# Mutating a minibinder against ribosomal protein mL67

The target was large ribosomal subunit protein mL67 from Mucorales.

Target sequence: MSTHSIYLFRHIQSNQVLVSTRQILKNKVLEQLQHAGRPVRLRRDLWRPVVALTGFDSENSAQAVSDALLHRSKARQLEFATKQEHLARPKRLRQVDENDLLEKSVTSLREALEAVSPKYIKDGAKLTALWEQSRFIDLKGDAEWPAFLEHGELALKNNRFVSAESS

Starting binder: SYYEEMDELYDAFDYDRIYEKIDEDDDYSDEEGEAYFRYIDRRRREARRDPRFSRRQKRMINRLLDVAVDHVEAMMEEGRRNQ

Computed backbone of the complex, before any changes:
């Protein structure tokens, strides 16, 4: 059975999250960031996997979840960029709000799956979320993950593990 | 800052040109990927011999080149998947 996947990556400093349909980030993903704060280059060394969501039986179902995530991400970015109350706060408090982006993104994944599933996730379907760190699973907010979603650990590519083994 | 230093290193080593080449297509054949591995290996040797860079900066460049290798591997895997 052919499967499709989506991948979430976080910026190791800001906890901003990008959504990709590939295991790596193409330059095009920078379009997900507000133009005013968009960096001139994609620093692939600064982005780390969060989760791979696998097992979609069609490209349309994976795209529906990706679109829902992107819509929610754009709304969050616009809110922060225009909210004078946030901008007026001390740096430490602004950093707390900004570091919350990972939790908001993981919560958004659960919410997107819930919203998309009636139309795009068939009864009896099984999706798998493969997490880079198990602690990210808990960032779902106050509701439980959908019953059709199973959880596991994301495996990294050989060349990265080979470097760690030689140390 | 570290991130500013890395951007300066990107410019000094012309690292963006690597991605101009390897990010151009959506997938690669195994033969195309092997050519990009050889290209990245050549860049690694250039960095090793370049007196402009400190030992620390050469380690940073090698980490950046490892990320480029990951990119090429993913593109080759995508090419095999699309057969």
């Amino acid at each position: 059975m052919s499967t499709h996947s989506i991948y979430l990556f976080r910026h190791i400093q800001s906890n901003q999250v990008l959504v990709s349909t590939r295991q790596i980030l193409k330059n095009k993903v920078l379009e997900q960031l507000q133009h005013a704060g968009r960096p001139v280059r994609l620093r692939r060394d600064l982005w780390r996997p969060v989760v791979a969501l696998t097992g979609f039986d069609s490209e349309n179902s994976a795209q529906a979840v990706s679109d829902a995530l992107l819509h929610r991400s754009k709304a969050r970015q616009l809110e922060f960029a225009t909210k004078q109350e946030h901008l007026a706060r001390p740096k430490r408090l602004r950093q707390v709000d900004e570091n919350d982006l990972l939790e908001k993104s993981v919560t958004s994944l659960r919410e997107a799956l819930e919203a998309v599933s009636p139309k795009y996730i068939k009864d009896g379907a099984k999706l798998t979320a493969l997490w880079e760190q198990s602690r990210f699973i808990d960032l779902k907010g106050d509701a439980e993950w959908p019953a059709f979603l199973e959880h596991g650990e994301l495996a990294l590519k050989n060349n990265r593990f080979v470097s760690a083994e030689s140390s | 800052s570290y991130y500013e230093e890395m951007d300066e290193l990107y410019d000094a080593f012309d690292y963006d040109r690597i991605y101009e080449k390897i990010d151009e297509d959506d997938d690669y054949s195994d033969e195309e990927g092997e050519a990009y591995f050889r290209y990245i290996d050549r860049r690694r040797r250039e960095a090793r011999r370049d007196p402009r860079f400190s030992r620390r900066q050469k380690r940073m460049i090698n980490r950046l080149l490892d990320v480029a290798v990951d990119h090429v591997e993913a593109m080759m895997e995508e090419g095999r998947r699309n057969q």

All structures and binding changes here were computed, not measured in the lab.

## 1. Positions 3, 23 and 70

The binder bearing p.Tyr3Met, p.Asp23Gln and p.Asp70Glu was predicted to engage the target less tightly than the template (the best design so far, here the starting binder). In helix 2, Asp23 had formed salt bridges with target Lys26 and Arg44 and hydrogen-bonded to Asn27. Neutral glutamine kept only a hydrogen bond to Arg44, a plausible cause of the decline. Met3 preserved tyrosine's packing but lost a backbone hydrogen bond, while Glu70 reached target Asn158.

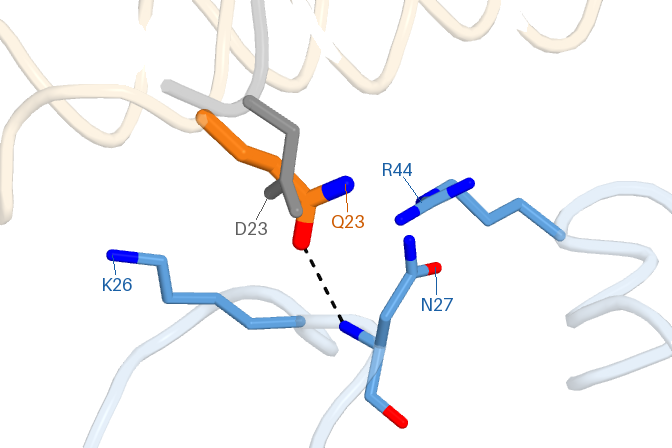
The p.Asp23Gln site with target Lys26, Asn27 and Arg44, showing the old side chain in gray, the new in orange and target residues in blue. Each close-up shows one of several predicted models, with close polar atoms joined by dashes; the text goes by what most predictions agree on, which may be fewer bonds.

## 2. Positions 23 and 26

For the p.Asp23Trp and p.Asp26Glu variant, the modelled interface bound far worse. No reliable pose emerged, so the new contacts were unknown. Bulky tryptophan could not have replaced Asp23's salt bridges, and the longer glutamate may have disturbed loop residue Asp26's pairing with target Arg22.

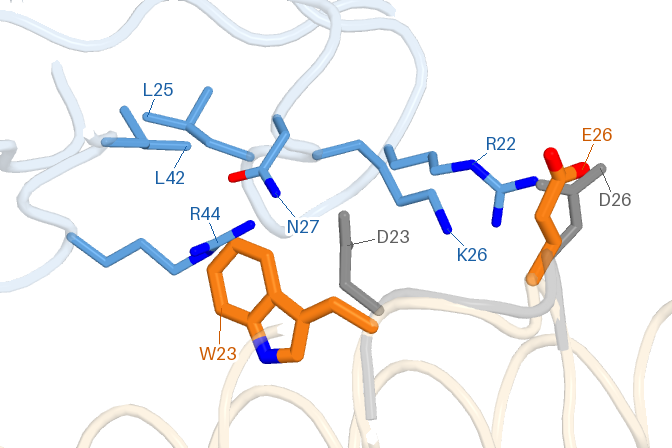
The p.Asp23Trp and p.Asp26Glu variant laid onto the earlier pose, with target Arg22, Leu25, Lys26, Asn27, Leu42 and Arg44.

## 3. Positions 23, 67 and 73

With p.Asp23Thr, p.Val67Tyr and p.Glu73Met, the model indicated severely impaired binding. Thr23 only grazed target Lys26, and the binder's Asp26 lost its salt bridge to target Arg22. In helix 4, Tyr67 lay against target Arg44 and Asp45 as valine had, and Met73 gave up a marginal contact. The lost charge pairs seemed the likeliest cause.

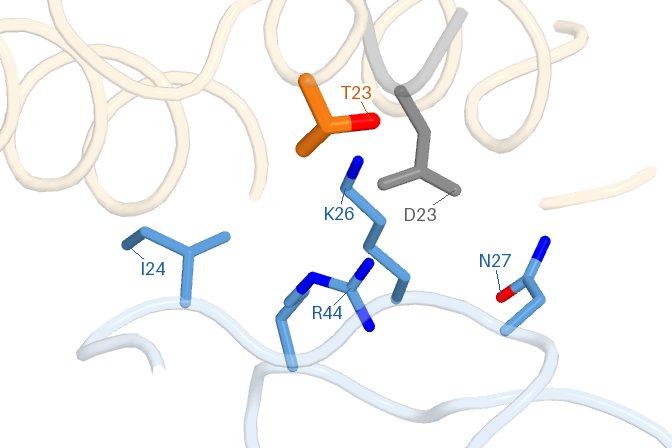
The p.Asp23Thr site with target Ile24, Lys26, Asn27 and Arg44.

## 4. Positions 23 and 81

Given p.Asp23Asn and p.Arg81Ala, the variant was expected to fall short of the template in binding. Asparagine, nearly aspartate's shape but uncharged, only brushed target Lys26 and Arg44. Since Arg81 had scarcely reached the target, the result suggested that position 23 needed its charge.

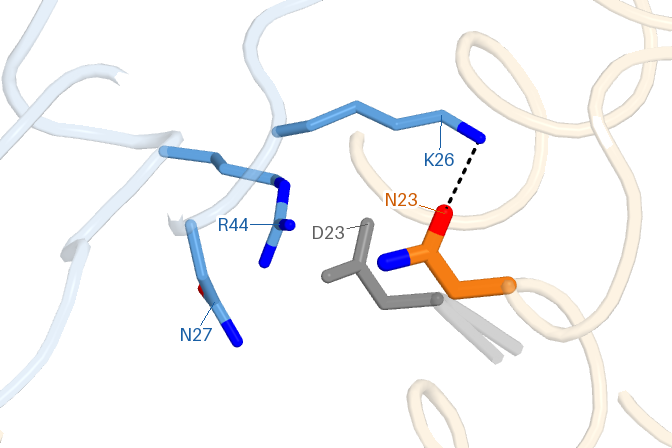
The p.Asp23Asn site with target Lys26, Asn27 and Arg44.

## 5. Positions 7 and 69

Under p.Asp7Ala and p.Val69Ala, predicted affinity hardly moved, and the template stayed. Alanine removed the salt bridges from Asp7, in helix 1, to target Arg41 and Arg43, while position 69 had no lasting contact either way. New packing elsewhere may have compensated, and the binder's Asp11 and Asp16 still paired with target Arg41.

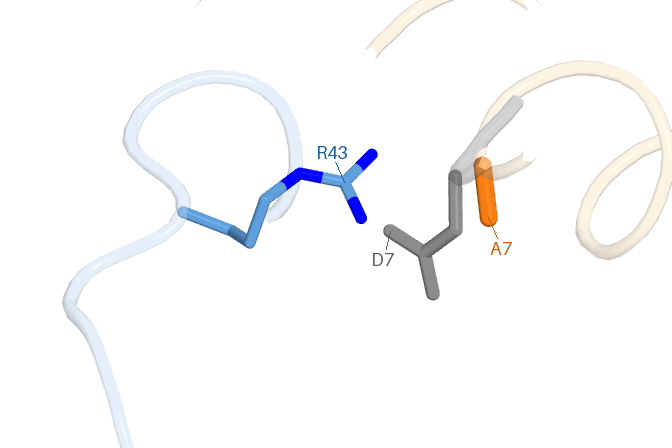
The p.Asp7Ala site with target Arg43, the old binder laid onto the new pose.

## 6. Positions 66, 69 and 70

The next mutations were p.Asp66Asn, p.Val69Lys and p.Asp70Glu, and the computed outcome for binding was essentially no change. Where Asp70 had only skimmed the target, the longer glutamate hydrogen-bonded to target Asn158 and formed a salt bridge with Arg160. Positions 66 and 69 stayed off the interface. The extra contacts brought no evident benefit, and the mutations were not kept.

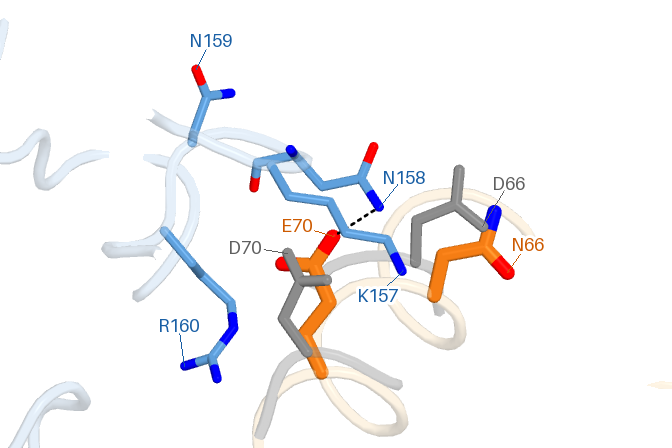
The p.Asp70Glu and p.Asp66Asn sites with target Lys157, Asn158, Asn159 and Arg160.

## 7. Positions 11, 66 and 69

The binder bearing p.Asp11Phe, p.Asp66Glu and p.Val69Lys was predicted to engage the target about as tightly as the template, which was retained. In helix 1, Phe11 traded a salt bridge with target Arg41 for packing against it, perhaps a fair exchange because aromatic rings sit well against arginine. Glu66 just reached target Asn158, and Lys69 made no lasting contact.

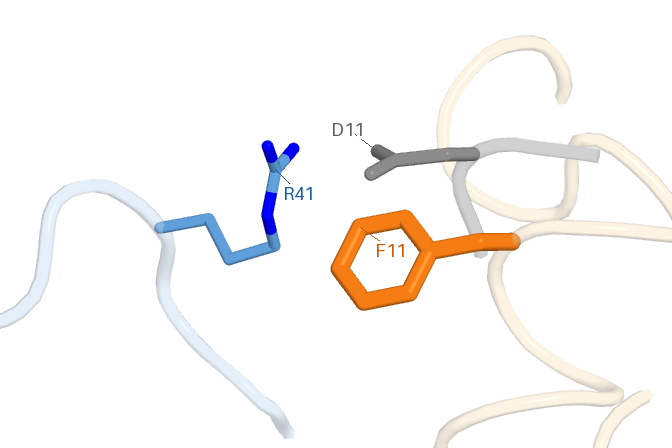
The p.Asp11Phe site with target Arg41.

## 8. Positions 7 and 16

For the p.Asp7Glu and p.Asp16Met variant, the modelled interface bound much worse, and the pose shifted. Glu7 kept only the salt bridge to target Arg43. Met16, in helix 2, rested against target Arg41 and Arg43 without aspartate's charge. The binder's Asp11 also let go, so target Arg41 lost all three acidic partners, which may explain the drop.

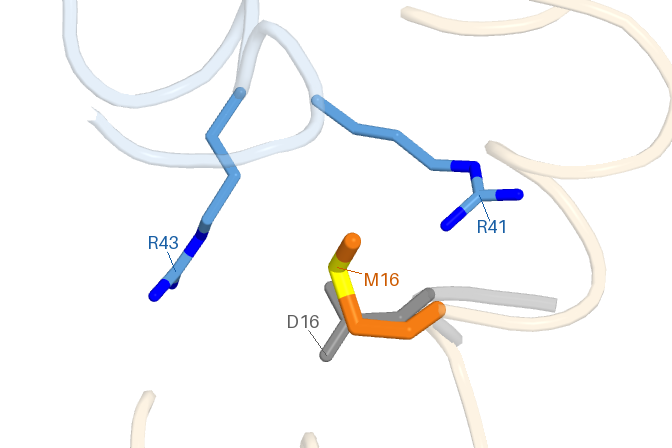
The p.Asp16Met site with target Arg41 and Arg43, the old binder laid onto the new pose.

## 9. Positions 21, 63 and 71

With p.Lys21Glu, p.Arg63Tyr and p.His71Gln, the model indicated impaired binding. In helix 4, Tyr63 gained packing on target Asp45, and Gln71 added contact with target Arg44 to histidine's packing on Ile24. Position 21 made no lasting contact before or after. The binder's Asp23 lost its salt bridge to target Lys26, but the mixed changes gave no clear explanation.

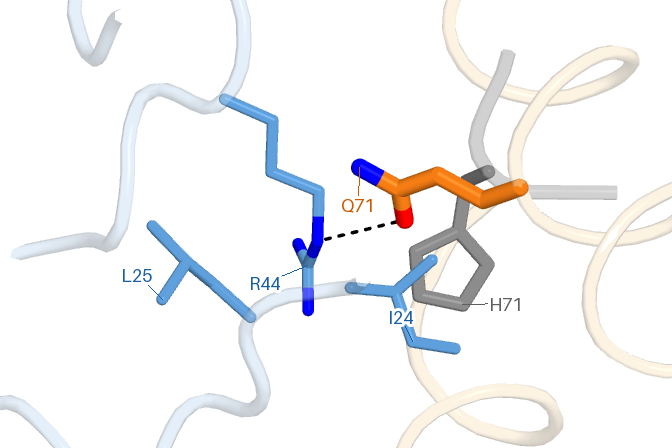
The p.His71Gln site with target Ile24, Leu25 and Arg44.

## 10. Positions 19, 25 and 73

Given p.Tyr19Trp, p.Asp25His and p.Glu73His, the variant was expected to trail the template in binding. Trp19 leaned on target Arg44 as tyrosine had, His25 kept the loop's backbone hydrogen bond to target Lys26, and His73 lost only a faint touch on target Lys157. These contacts did not explain the decline.

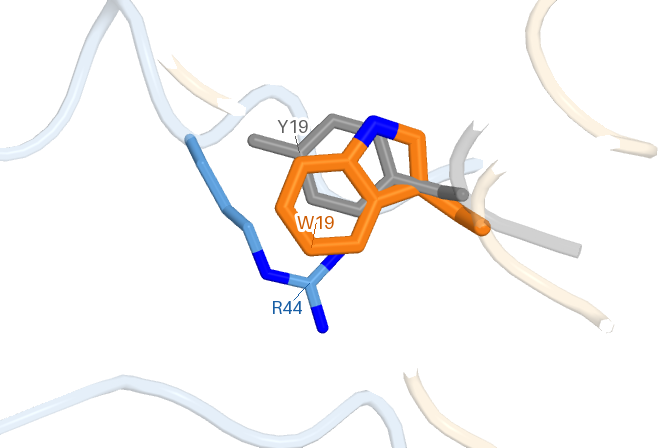
The p.Tyr19Trp site with target Arg44.

## 11. Positions 23 and 71

Under p.Asp23Leu and p.His71Gln, predicted affinity moved downward. Leu23 packed against target Ile24 and kept a backbone hydrogen bond to Lys26, while Gln71 shifted from target Ile24 to Arg44. Hydrophobic contact apparently could not make up for Asp23's salt bridges.

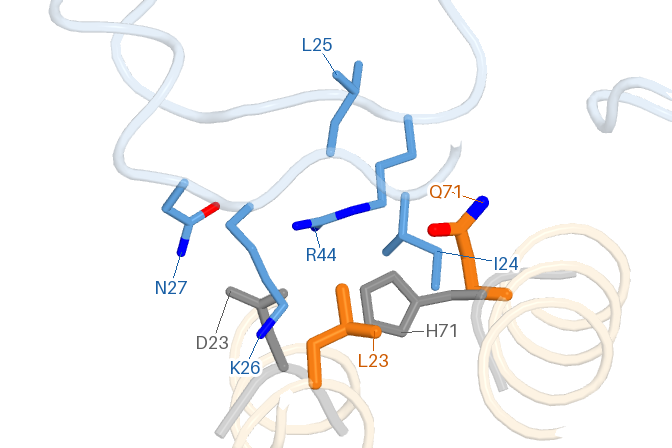
The p.Asp23Leu and p.His71Gln sites with target Ile24, Leu25, Lys26, Asn27 and Arg44.

## 12. Positions 3, 6 and 23

The mutations p.Tyr3Ile, p.Met6Gln and p.Asp23Lys came next, and the computed outcome for binding was a decline. Ile3 still packed on target Gln13 and Leu46, and Gln6 gained a hydrogen bond to target Arg43. However, Lys23 made no lasting contact, possibly repelled by the positive target surface, and the binder's Asp26 lost its hold on target Arg22.

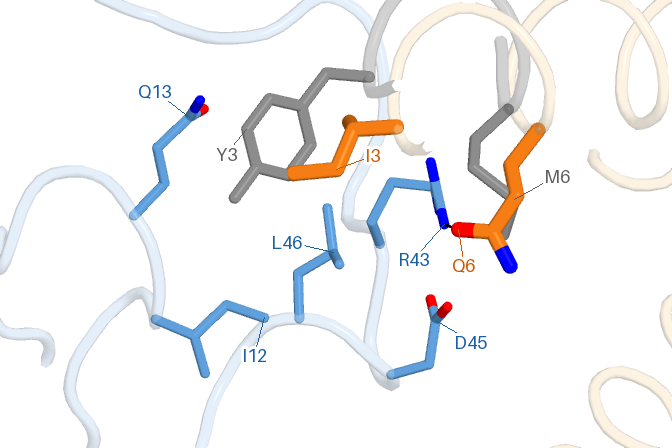
The p.Tyr3Ile and p.Met6Gln sites with target Ile12, Gln13, Arg43, Asp45 and Leu46.

## 13. Positions 11 and 64

The binder bearing p.Asp11Glu and p.Leu64Met was predicted to engage the target about as tightly as the template, and was not carried forward. Glu11 preserved the salt bridge to target Arg41, suggesting that either acid could reach it. Met64, in helix 4, loosened leucine's contact with target Asp45 at no apparent net cost.

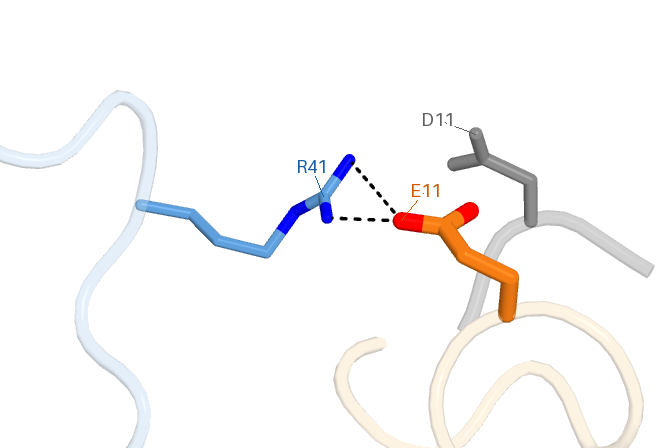
The p.Asp11Glu site with target Arg41.

## 14. Positions 63 and 71

For the p.Arg63Tyr and p.His71Gln variant, the modelled interface bound better, and it became the template. Arg63 had made no lasting contact, whereas tyrosine packed on target Asp45 and Val162 and hydrogen-bonded to the latter's backbone. Gln71 spanned target Ile24 and Arg44. This broader contact may have outweighed the binder's Asp23 releasing target Lys26.

Variant 9 differed only by p.Lys21Glu, which was therefore unfavorable in this background despite lying off the interface.

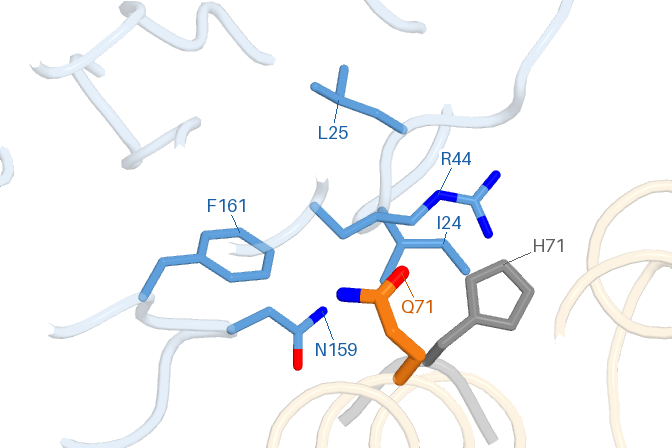
The p.His71Gln site with target Ile24, Leu25, Arg44, Asn159 and Phe161.

## 15. Positions 15, 25 and 32

With p.Tyr15Phe, p.Asp25Ala and p.Glu32Gln, the model indicated improved binding, and all three were carried forward. Ala25 kept the hydrogen bond to target Lys26, which ran through the backbone and needed no acidic side chain. Positions 15 and 32 stayed off the interface. The binder's Glu78 gained a salt bridge to target Arg22 while Asp7 lost one to target Arg41, so any benefit was probably indirect.

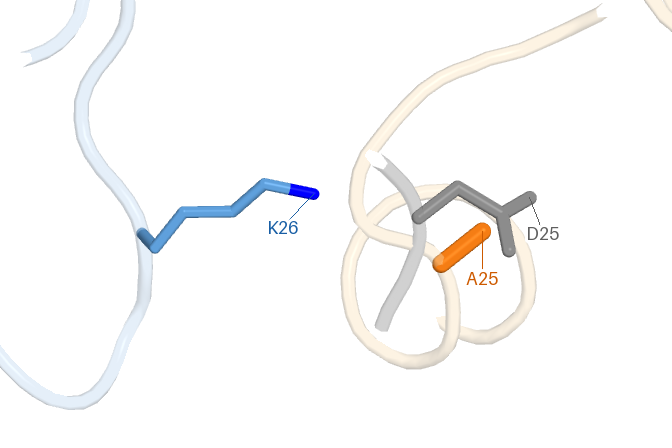
The p.Asp25Ala site with target Lys26.

## 16. Positions 23 and 77

Given p.Asp23His and p.Glu77Gln, the variant was expected to fall far short of the template in binding. His23 packed on target Ile24 and Arg44, but replaced the Arg44 salt bridge with a hydrogen bond and lost Asn27. Two nearby backbone hydrogen bonds to target Lys26 also vanished. Gln77, in helix 4, moved from grazing target Gln23 to packing on Ala164. Losing the charge at position 23 again looked costly.

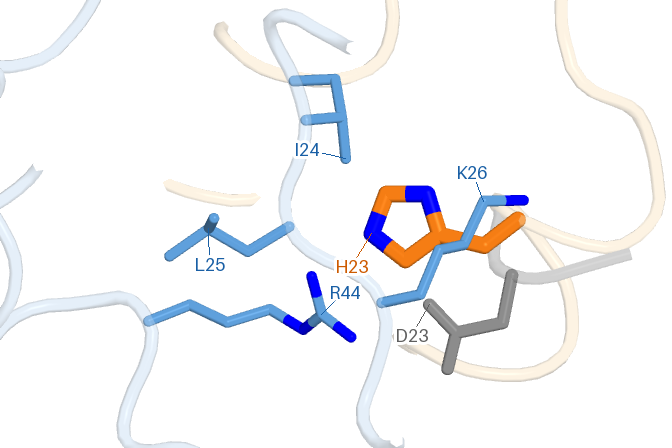
The p.Asp23His site with target Ile24, Leu25, Lys26 and Arg44, the old binder laid onto the new pose.

## 17. Positions 36 and 74

Under p.Tyr36Met and p.Ala74Gly, predicted affinity moved upward, and both mutations were kept. Position 36, in helix 3, had no lasting target contact. Gly74 skimmed target Gln23 and Ile24 as alanine had, and now Arg160 too. Elsewhere, the binder's Asp26 formed a salt bridge with target Arg22 and a backbone hydrogen bond to Lys26. A subtle repositioning may have helped, though neither mutation could be credited alone.

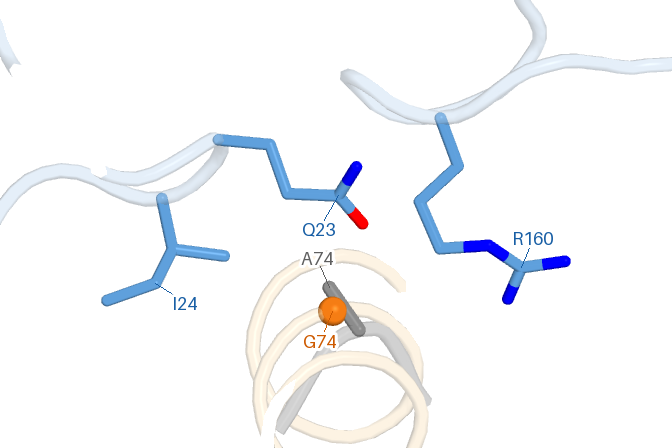
The p.Ala74Gly site with target Gln23, Ile24 and Arg160.

## What the predictions favored

Variant 17 was the best design, with a confidently modelled interface and far better predicted binding than the start. It carried p.Tyr15Phe, p.Asp25Ala, p.Glu32Gln, p.Tyr36Met, p.Arg63Tyr, p.His71Gln and p.Ala74Gly.

Final binder: SYYEEMDELYDAFDFDRIYEKIDEADDYSDEQGEAMFRYIDRRRREARRDPRFSRRQKRMINYLLDVAVDQVEGMMEEGRRNQ

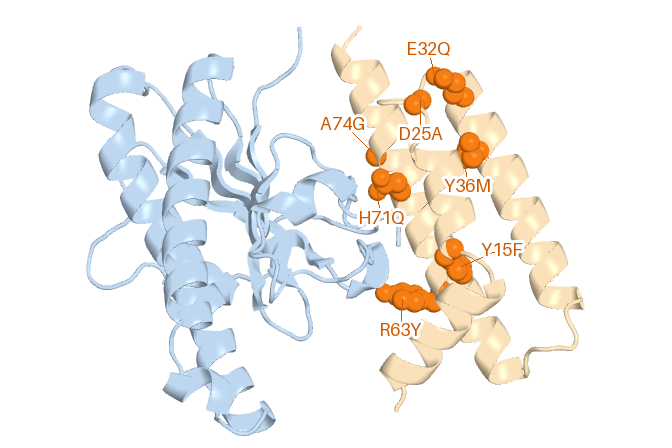
The final complex, with the target in pale blue, the binder in pale orange and side chains differing from the start as orange spheres.

The predictions favored acidic binder residues facing the target's arginines: Asp23 at Arg44, Asp26 and Glu78 at Arg22, Asp11 and Asp16 at Arg41, Asp7 at Arg43, and Glu73 and Glu77 at Arg160. Positions 7 and 11 tolerated uncharged replacements in some variants.

Aromatic and hydrophobic binder residues supplied the packing: Tyr3 on target Ile12, Gln13 and Leu46, Tyr10 on Arg41 and Arg43, Tyr19 on Arg44, Leu64 and Val67 on Asp45, and Met75 on Ile24. Tyr63 and Gln71, favored as a pair, ended up hydrogen-bonding to target Arg48 and the Leu25 backbone, respectively. The best design also had small residues at positions 25 and 74.

The clearest thing to avoid was replacing the binder's Asp23: every replacement lowered predicted binding, though always alongside other mutations. The predictions also argued against p.Lys21Glu, and against stripping target Arg41 of all its acidic partners.